# Changing a nanobody against a Weissella nucleotidyltransferase domain

The target was a polymerase beta nucleotidyltransferase domain-containing protein from Weissella.

Target sequence: MLLNLPTEKLSLNEIKQRVKSIFSQYDIKKAYIYGSYVNGNFDFTSDYDLLLDGFYGKGQPFIGHKASLRELQRKLEKALNREVDIILLSNLMSPSTNKLDEEFKQNVKRDMVLIYGE

Starting nanobody, numbered sequentially along the chain: QVQLQESGGGLVQAGGSLRVSCAASGRTSRIRDMAWFRQAPGKEREFLAAMLKTGRIYYGDSVRGRFTISRDYAKNSVDLQLDGLRPEDTAVYYCAALELPLNVEVEEEYDYWGQGTQVTVSS

Folding the sequences together gives this model.
Amino acid sequence: MLLNLPTEKLSLNEIKQRVKSIFSQYDIKKAYIYGSYVNGNFDFTSDYDLLLDGFYGKGQPFIGHKASLRELQRKLEKALNREVDIILLSNLMSPSTNKLDEEFKQNVKRDMVLIYGE
Amino acid sequence: QVQLQESGGGLVQAGGSLRVSCAASGRTSRIRDMAWFRQAPGKEREFLAAMLKTGRIYYGDSVRGRFTISRDYAKNSVDLQLDGLRPEDTAVYYCAALELPLNVEVEEEYDYWGQGTQVTVSS
């Protein structure tokens, strides 16, 4: 009997294949995976932690960005069959405000693995 | 789903201090950022402070230097210390939470809101 687990850990190549056509629909140059997926503590309860290099535009940024980013998150969760947590590279490029902020940035930069883009 | 509960509001004399706390319950793993806003009678809701999942902190211009946001890991809460209170600080103080990396100063971006806690500053 085979379990239908919606939370099985996908290989890196499988993730790259599933996200390519989704990310191409948005203003995104690159995307990375980090966190427990990379660090080896990934289990059936873990999210895919994604860092996006994109969403730099102006215009009606709050409402437009929220709708677009929420749509993207839902598409990714459907394609990857697991919850997805998103952060933006622009948040990491700002100067750190405290030790926790700096430690988080360094951990992400150390662990991140390219999954979309050049 | 996430539920937010503020506490710590009340009546305080001008020049005094007060600490408001926000406890989150439910699906808290979905919470990325938490913030405090306030709304005085007849005014728009005003951004006060935010604590991001990354540890980054932002403050609104009107309260910089007087209010301090912090996280209490033992209580799993985000607190706002209100110092140097003035009558114009009288308002309902709201806790809010975000699931996405959006603009933390914009109230329309927030997914969850508490019921608010009243802070009244007497002269």

Every structure and binding outcome described here was computed, not measured.

1. The E109D variant was predicted to bind about as well as the starting nanobody, which remained the template, the best design so far. The start had no reliable placement on the target, so the old CDR3 glutamate's contacts were unknown. The shorter Asp109 hydrogen-bonded to target Lys66 through its backbone, a contact that needs no particular side chain.

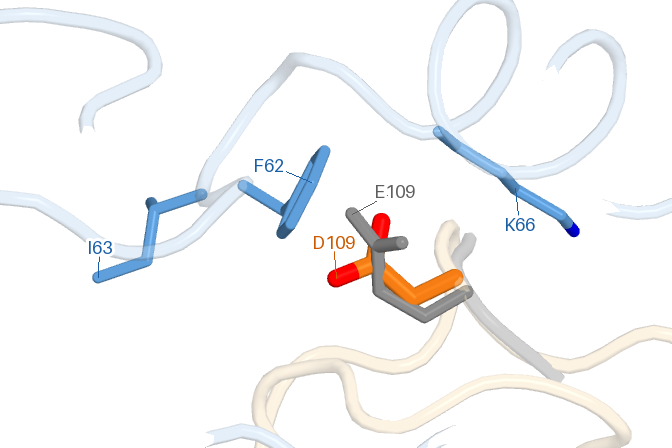
E109D, with the old side chain in gray, the new one in orange, and target Phe62, Ile63 and Lys66 in blue. Each close-up shows one of several predicted models, with close polar atoms joined by dashes; some don't hold up in repeat predictions, and the text doesn't count them.

2. Next came L102R, and the result was a looser predicted binder than the template. It replaced a hydrophobic CDR3 leucine with a long, positively charged arginine. Neither version docked convincingly, so contacts could not explain the decline.

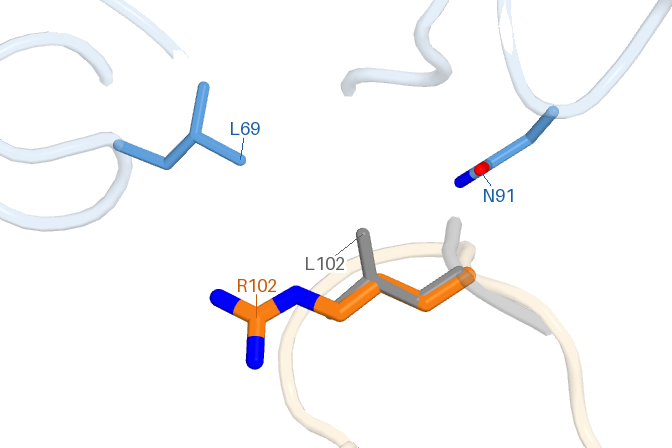
L102R near target Leu69 and Asn91, with the old binder overlaid on the new pose.

3. The T54N/I57K/L100I mutant looked like a step backward in the predictions. It put an amide and a positive charge into CDR2 and moved a side-chain branch in CDR3. The binding position stayed uncertain, and no single change could be blamed.

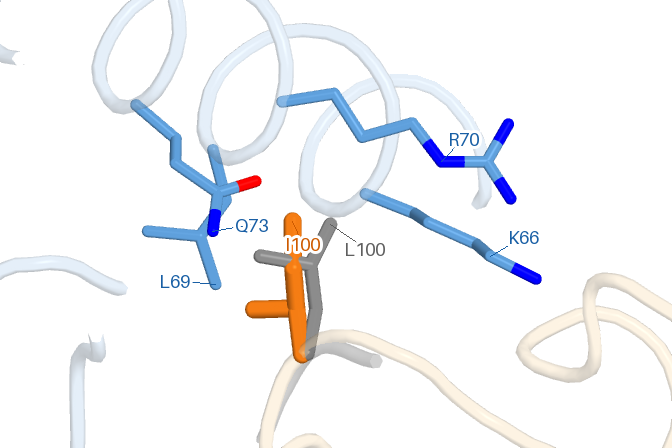
L100I beside target Lys66, Leu69, Arg70 and Gln73.

4. The P101A variant was expected to bind worse than the template. Replacing proline with alanine generally frees the backbone, but here in CDR3 it produced no dependable interface to interpret.

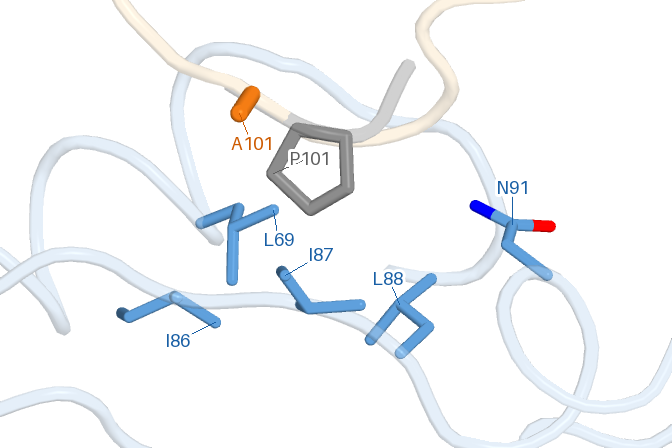
P101A with target Leu69, Ile86, Ile87, Leu88 and Asn91.

5. With T54N/L100D/E109I, the modelled binding was looser than the template's. Alongside the CDR2 change, CDR3 gained an acid at position 100 and lost one at 109. The nanobody still had no clear placement, leaving the cause open.

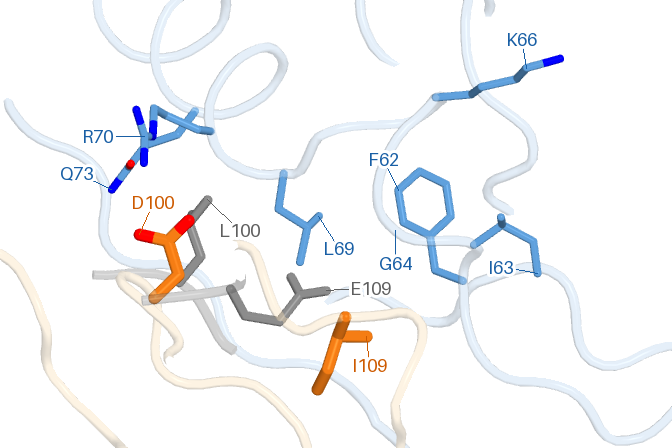
L100D/E109I among target Phe62, Ile63, Lys66, Leu69, Arg70 and Gln73.

6. Honestly, the L100S mutant looked like a setback for predicted binding. Serine removed most of this CDR3 side chain's hydrophobic surface. That may have mattered, though there were no trustworthy contacts to confirm it.

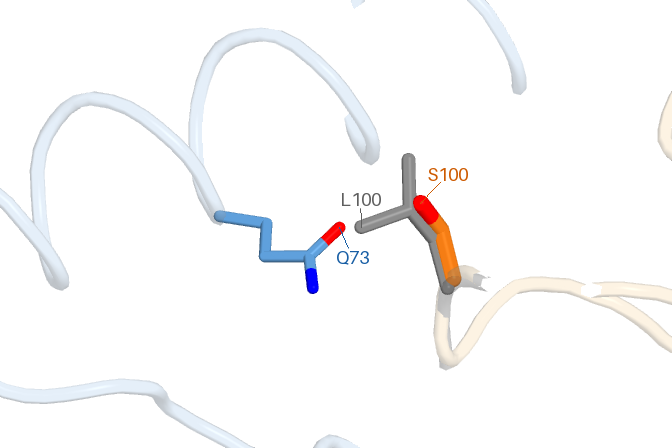
L100S near target Gln73, with the old binder overlaid on the new pose.

7. The P101D variant was predicted to bind better, and it became the template. The previously unsettled nanobody now took a defined position. In CDR3, Asp101 rested against target Ile87 and Asn91, hydrogen-bonded to the backbone of target Leu88, and bonded to Asn91 through both side chain and backbone. Since alanine had not helped, the gain probably came from aspartate's ability to accept hydrogen bonds more than from removing proline.

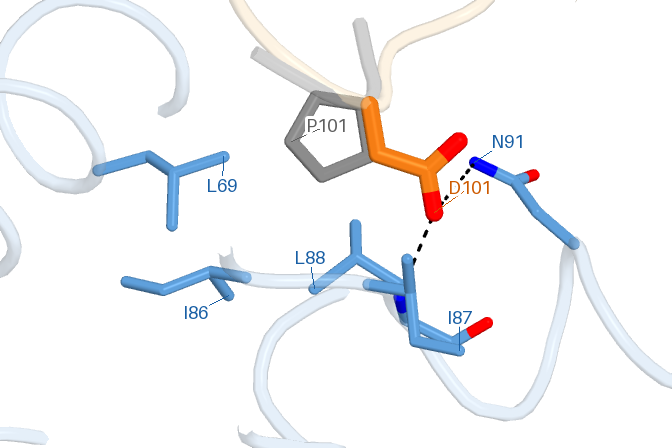
P101D with target Leu69, Ile86, Ile87, Leu88 and Asn91.

8. The next design carried E99D, and its computed binding was about as tight as the template's, so the change was not kept. Either acid at this CDR3 position formed a salt bridge with target Arg70, suggesting that charge mattered more than length. Binder Arg27 and Arg30 also gained contacts with target Glu83, and binder Arg56 with target Thr97, without clear benefit.

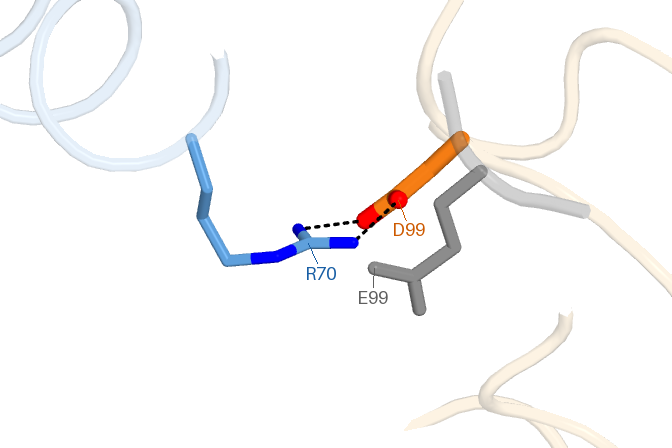
E99D beside target Arg70.

9. The D101S mutant looked like a large step backward in the models. Binder Asp101 had engaged target Ile87, Leu88 and Asn91, whereas with serine the whole nanobody lost its defined position. A short, neutral hydroxyl apparently could not stand in for the carboxylate.

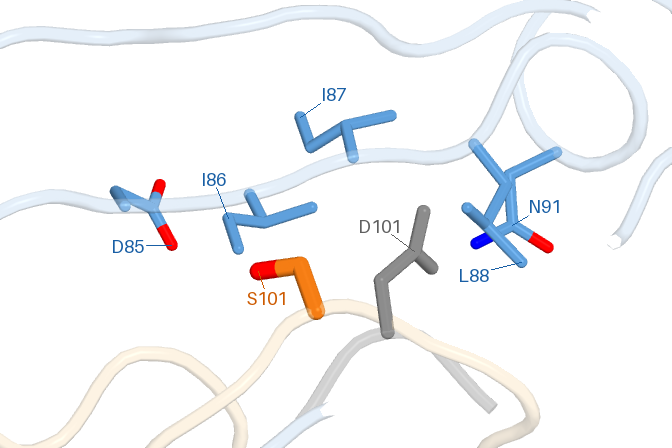
D101S with target Asp85, Ile86, Ile87, Leu88 and Asn91.

10. The G55L/R56P/N103D variant was predicted to bind far worse. In the template's CDR2, the Gly55 backbone bonded to target Asn98, while Arg56 bonded to the target backbone at Asn91, Leu92 and Ser94 and formed a salt bridge with the target's own Asp101. Binder Asn103 had no consistent partner. The variant no longer docked reliably. Trading arginine for rigid proline was a plausible cause, but that change was not tested alone.

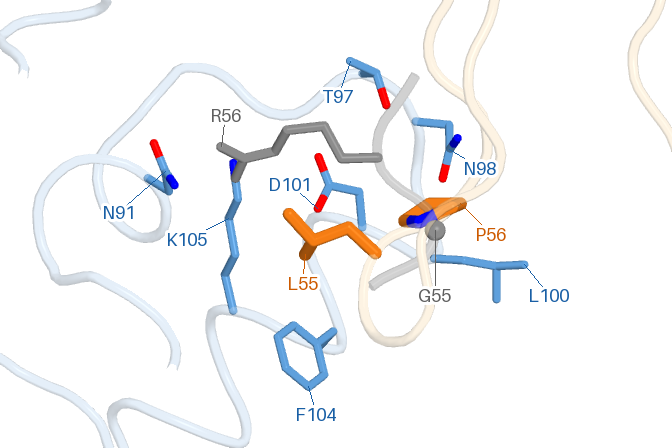
G55L/R56P near target Asn91, Thr97, Asn98, Leu100, Asp101 and Phe104.

11. Then came Y58K/E99D/E109Q, which gave a tighter predicted binder and became the template. Binder Tyr58 had only grazed target Ser94, and Lys58 made no lasting contact. Asp99 kept the salt bridge to target Arg70, and Gln109 kept the backbone bond to target Lys66. Binder Arg27 gained a salt bridge to target Glu83 and Arg56 settled against target Thr97, but both had also appeared with E99D alone, so the contacts did not explain the gain. It may have involved the changes at 58 or 109, which made the nanobody more positive.

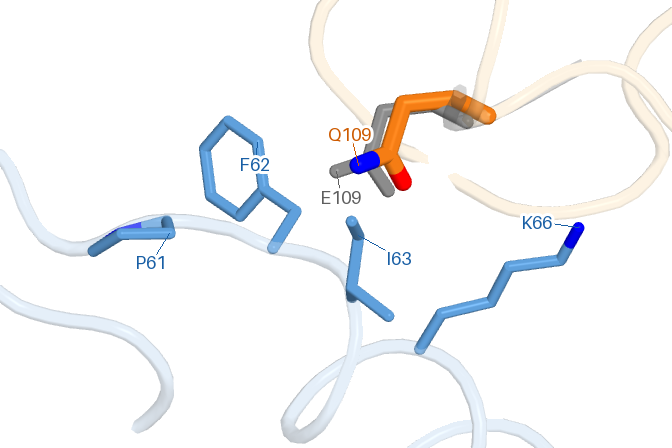
E109Q with target Pro61, Phe62, Ile63 and Lys66.

12. The R30V/T54H/I57T mutant looked like a loss in predicted affinity. In CDR1, Arg30 had formed salt bridges with target Glu77 and Glu83 and a hydrogen bond with Gln73, and valine kept none of them. His54 lay against target Phe104 as threonine had, while Thr57 retained the backbone bond to target Thr97 and added bonds to Asn98. The contacts that Arg27 and Arg56 had just gained disappeared. Weaker pairing with the target's acids probably outweighed the additions, though the changes were not separated.

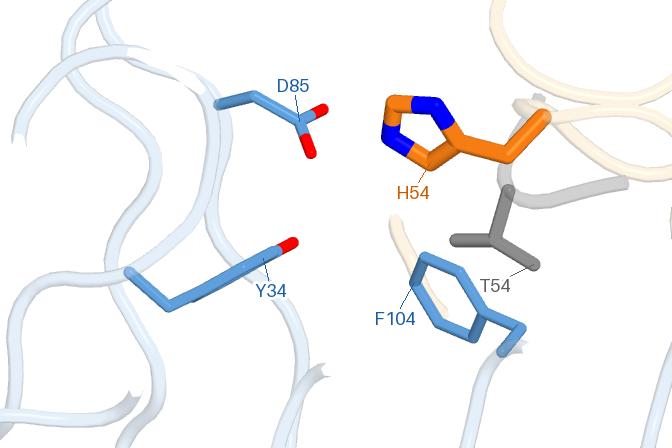
T54H near target Tyr34, Asp85 and Phe104, with the old binder overlaid on the new pose.

13. The R56I/L102R/Q109L variant was expected to bind far worse. Binder Arg56 had bonded to the target backbone and paired with target Asp101, while Leu102 and the Gln109 backbone met target Lys66. No credible docking remained afterward. Isoleucine cannot make arginine's polar contacts, and Arg102 may have been repelled by that lysine, but the share of each change was unknown.

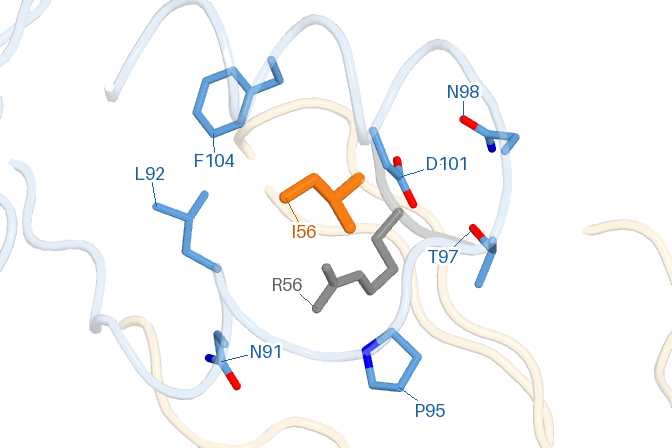
R56I among target Asn91, Leu92, Pro95, Thr97, Asn98 and Asp101.

14. With G55Y, the modelled binding was far tighter, and this design became the template. Tyr55 preserved glycine's backbone bond to target Asn98 and laid its ring against Leu100, Asp101 and Phe104 on a target helix. Binder Arg56 lost its salt bridge to target Asp101, and binder Asp101 lost its backbone bond to target Asn91. Covering a partly hydrophobic surface, where glycine had offered no side chain, apparently more than repaid those losses.

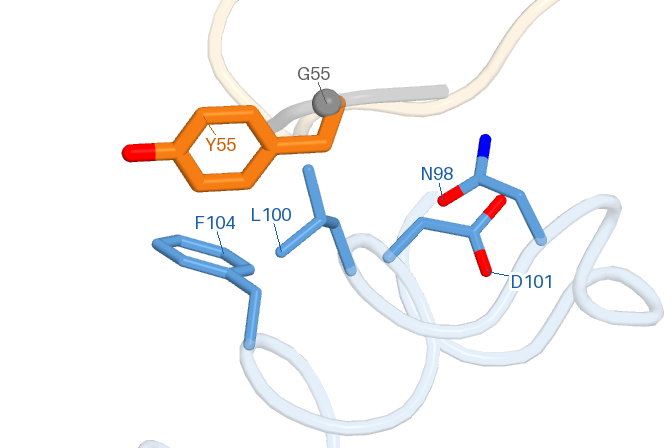
G55Y with target Asn98, Leu100, Asp101 and Phe104.

15. Honestly, the D101V mutant looked like a major setback in the predictions. Valine only brushed target Ile86 and Asn91, giving up aspartate's fit against Ile87 and its hydrogen bonds to Leu88 and Asn91. Together with the alanine and serine results, this suggested that the site favored a hydrogen-bond acceptor of suitable reach, despite its hydrophobic neighbors.

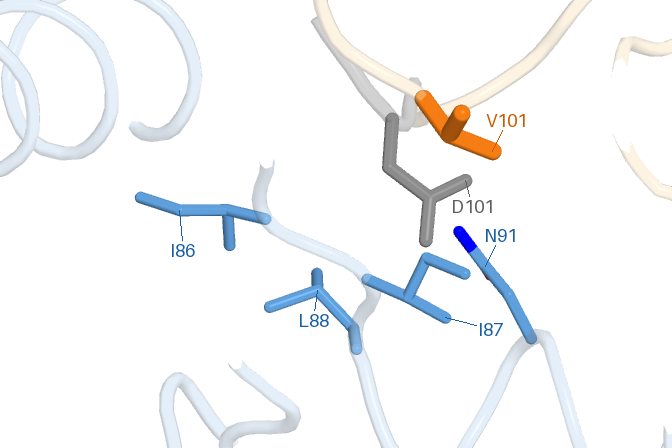
D101V with target Ile86, Ile87, Leu88 and Asn91.

16. The L102Y variant was predicted to bind worse. Like leucine, Tyr102 leaned on target Lys66, and it added a hydrogen bond to that residue's backbone and contact with target Leu69. These contacts did not account for the decline, although the larger ring may have been awkward for CDR3 to accommodate.

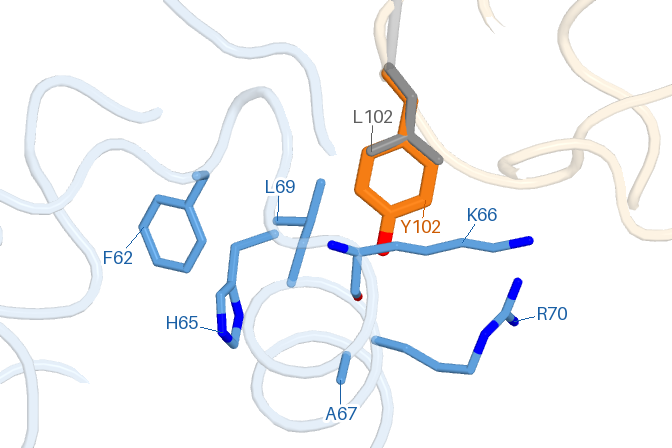
L102Y near target Phe62, His65, Lys66, Leu69 and Arg70.

17. The next design carried L100Y, and its computed binding was far looser than the template's. Binder Leu100 had nestled against Leu69 and Arg70 on a target helix, but with tyrosine the nanobody had no reliable placement. Since serine had also fared worse, this position seemed to suit leucine's intermediate size and hydrophobic character.

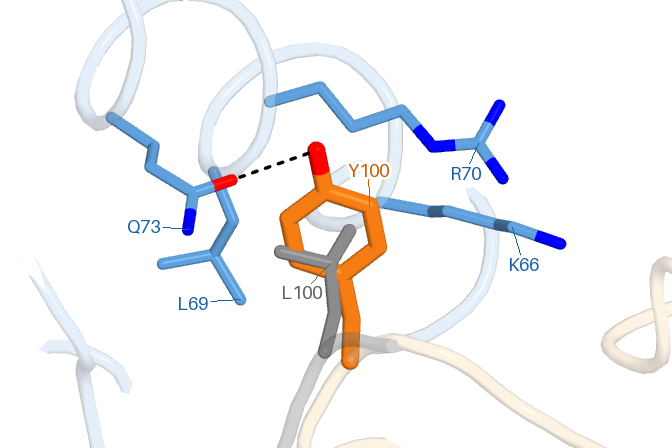
L100Y beside target Lys66, Leu69, Arg70 and Gln73.

The best overall was design 14, carrying G55Y/Y58K/E99D/P101D/E109Q. It was predicted to bind far better than the start, with a confidently modelled interface.

Final sequence: QVQLQESGGGLVQAGGSLRVSCAASGRTSRIRDMAWFRQAPGKEREFLAAMLKTYRIKYGDSVRGRFTISRDYAKNSVDLQLDGLRPEDTAVYYCAALDLDLNVEVEEQYDYWGQGTQVTVSS

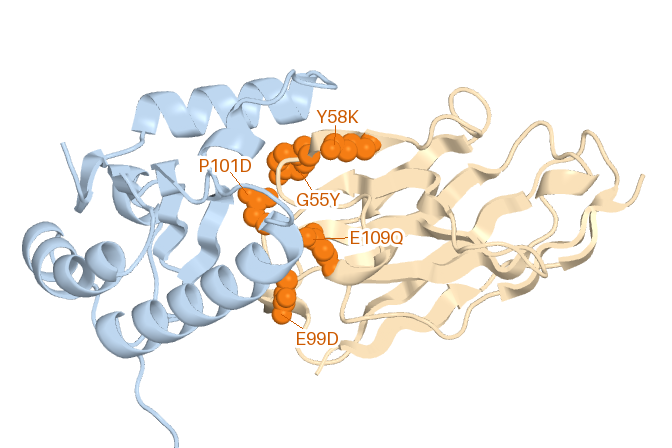
The whole final complex, with the target in pale blue, the binder in pale orange and the changed side chains as orange spheres.

For this target, the predictions most clearly favored aspartate at binder position 101, bonding to target Leu88 and Asn91, and tyrosine at 55, covering target Leu100 and Phe104. They also favored keeping leucines at binder positions 100 and 102, against the target helix bearing Lys66, Leu69 and Arg70.

Around that core, the preferred model matched charges. Binder Arg27 and Arg30 met target Glu83, with Arg30 also reaching Glu77, and binder Arg32 and Lys53 met target Asp85. Acids at binder positions 99 and 111 paired with target Arg70, the latter also with Lys66. Binder Arg56 lay along the target loop from Ser94 to Thr97, while positions 57 and 109 hydrogen-bonded through their backbones.

The predictions argued against proline, alanine, serine or valine at binder position 101, serine or tyrosine at 100, and arginine or tyrosine at 102. Replacing binder Arg30 or Arg56 also looked risky, although that evidence came only from combined changes.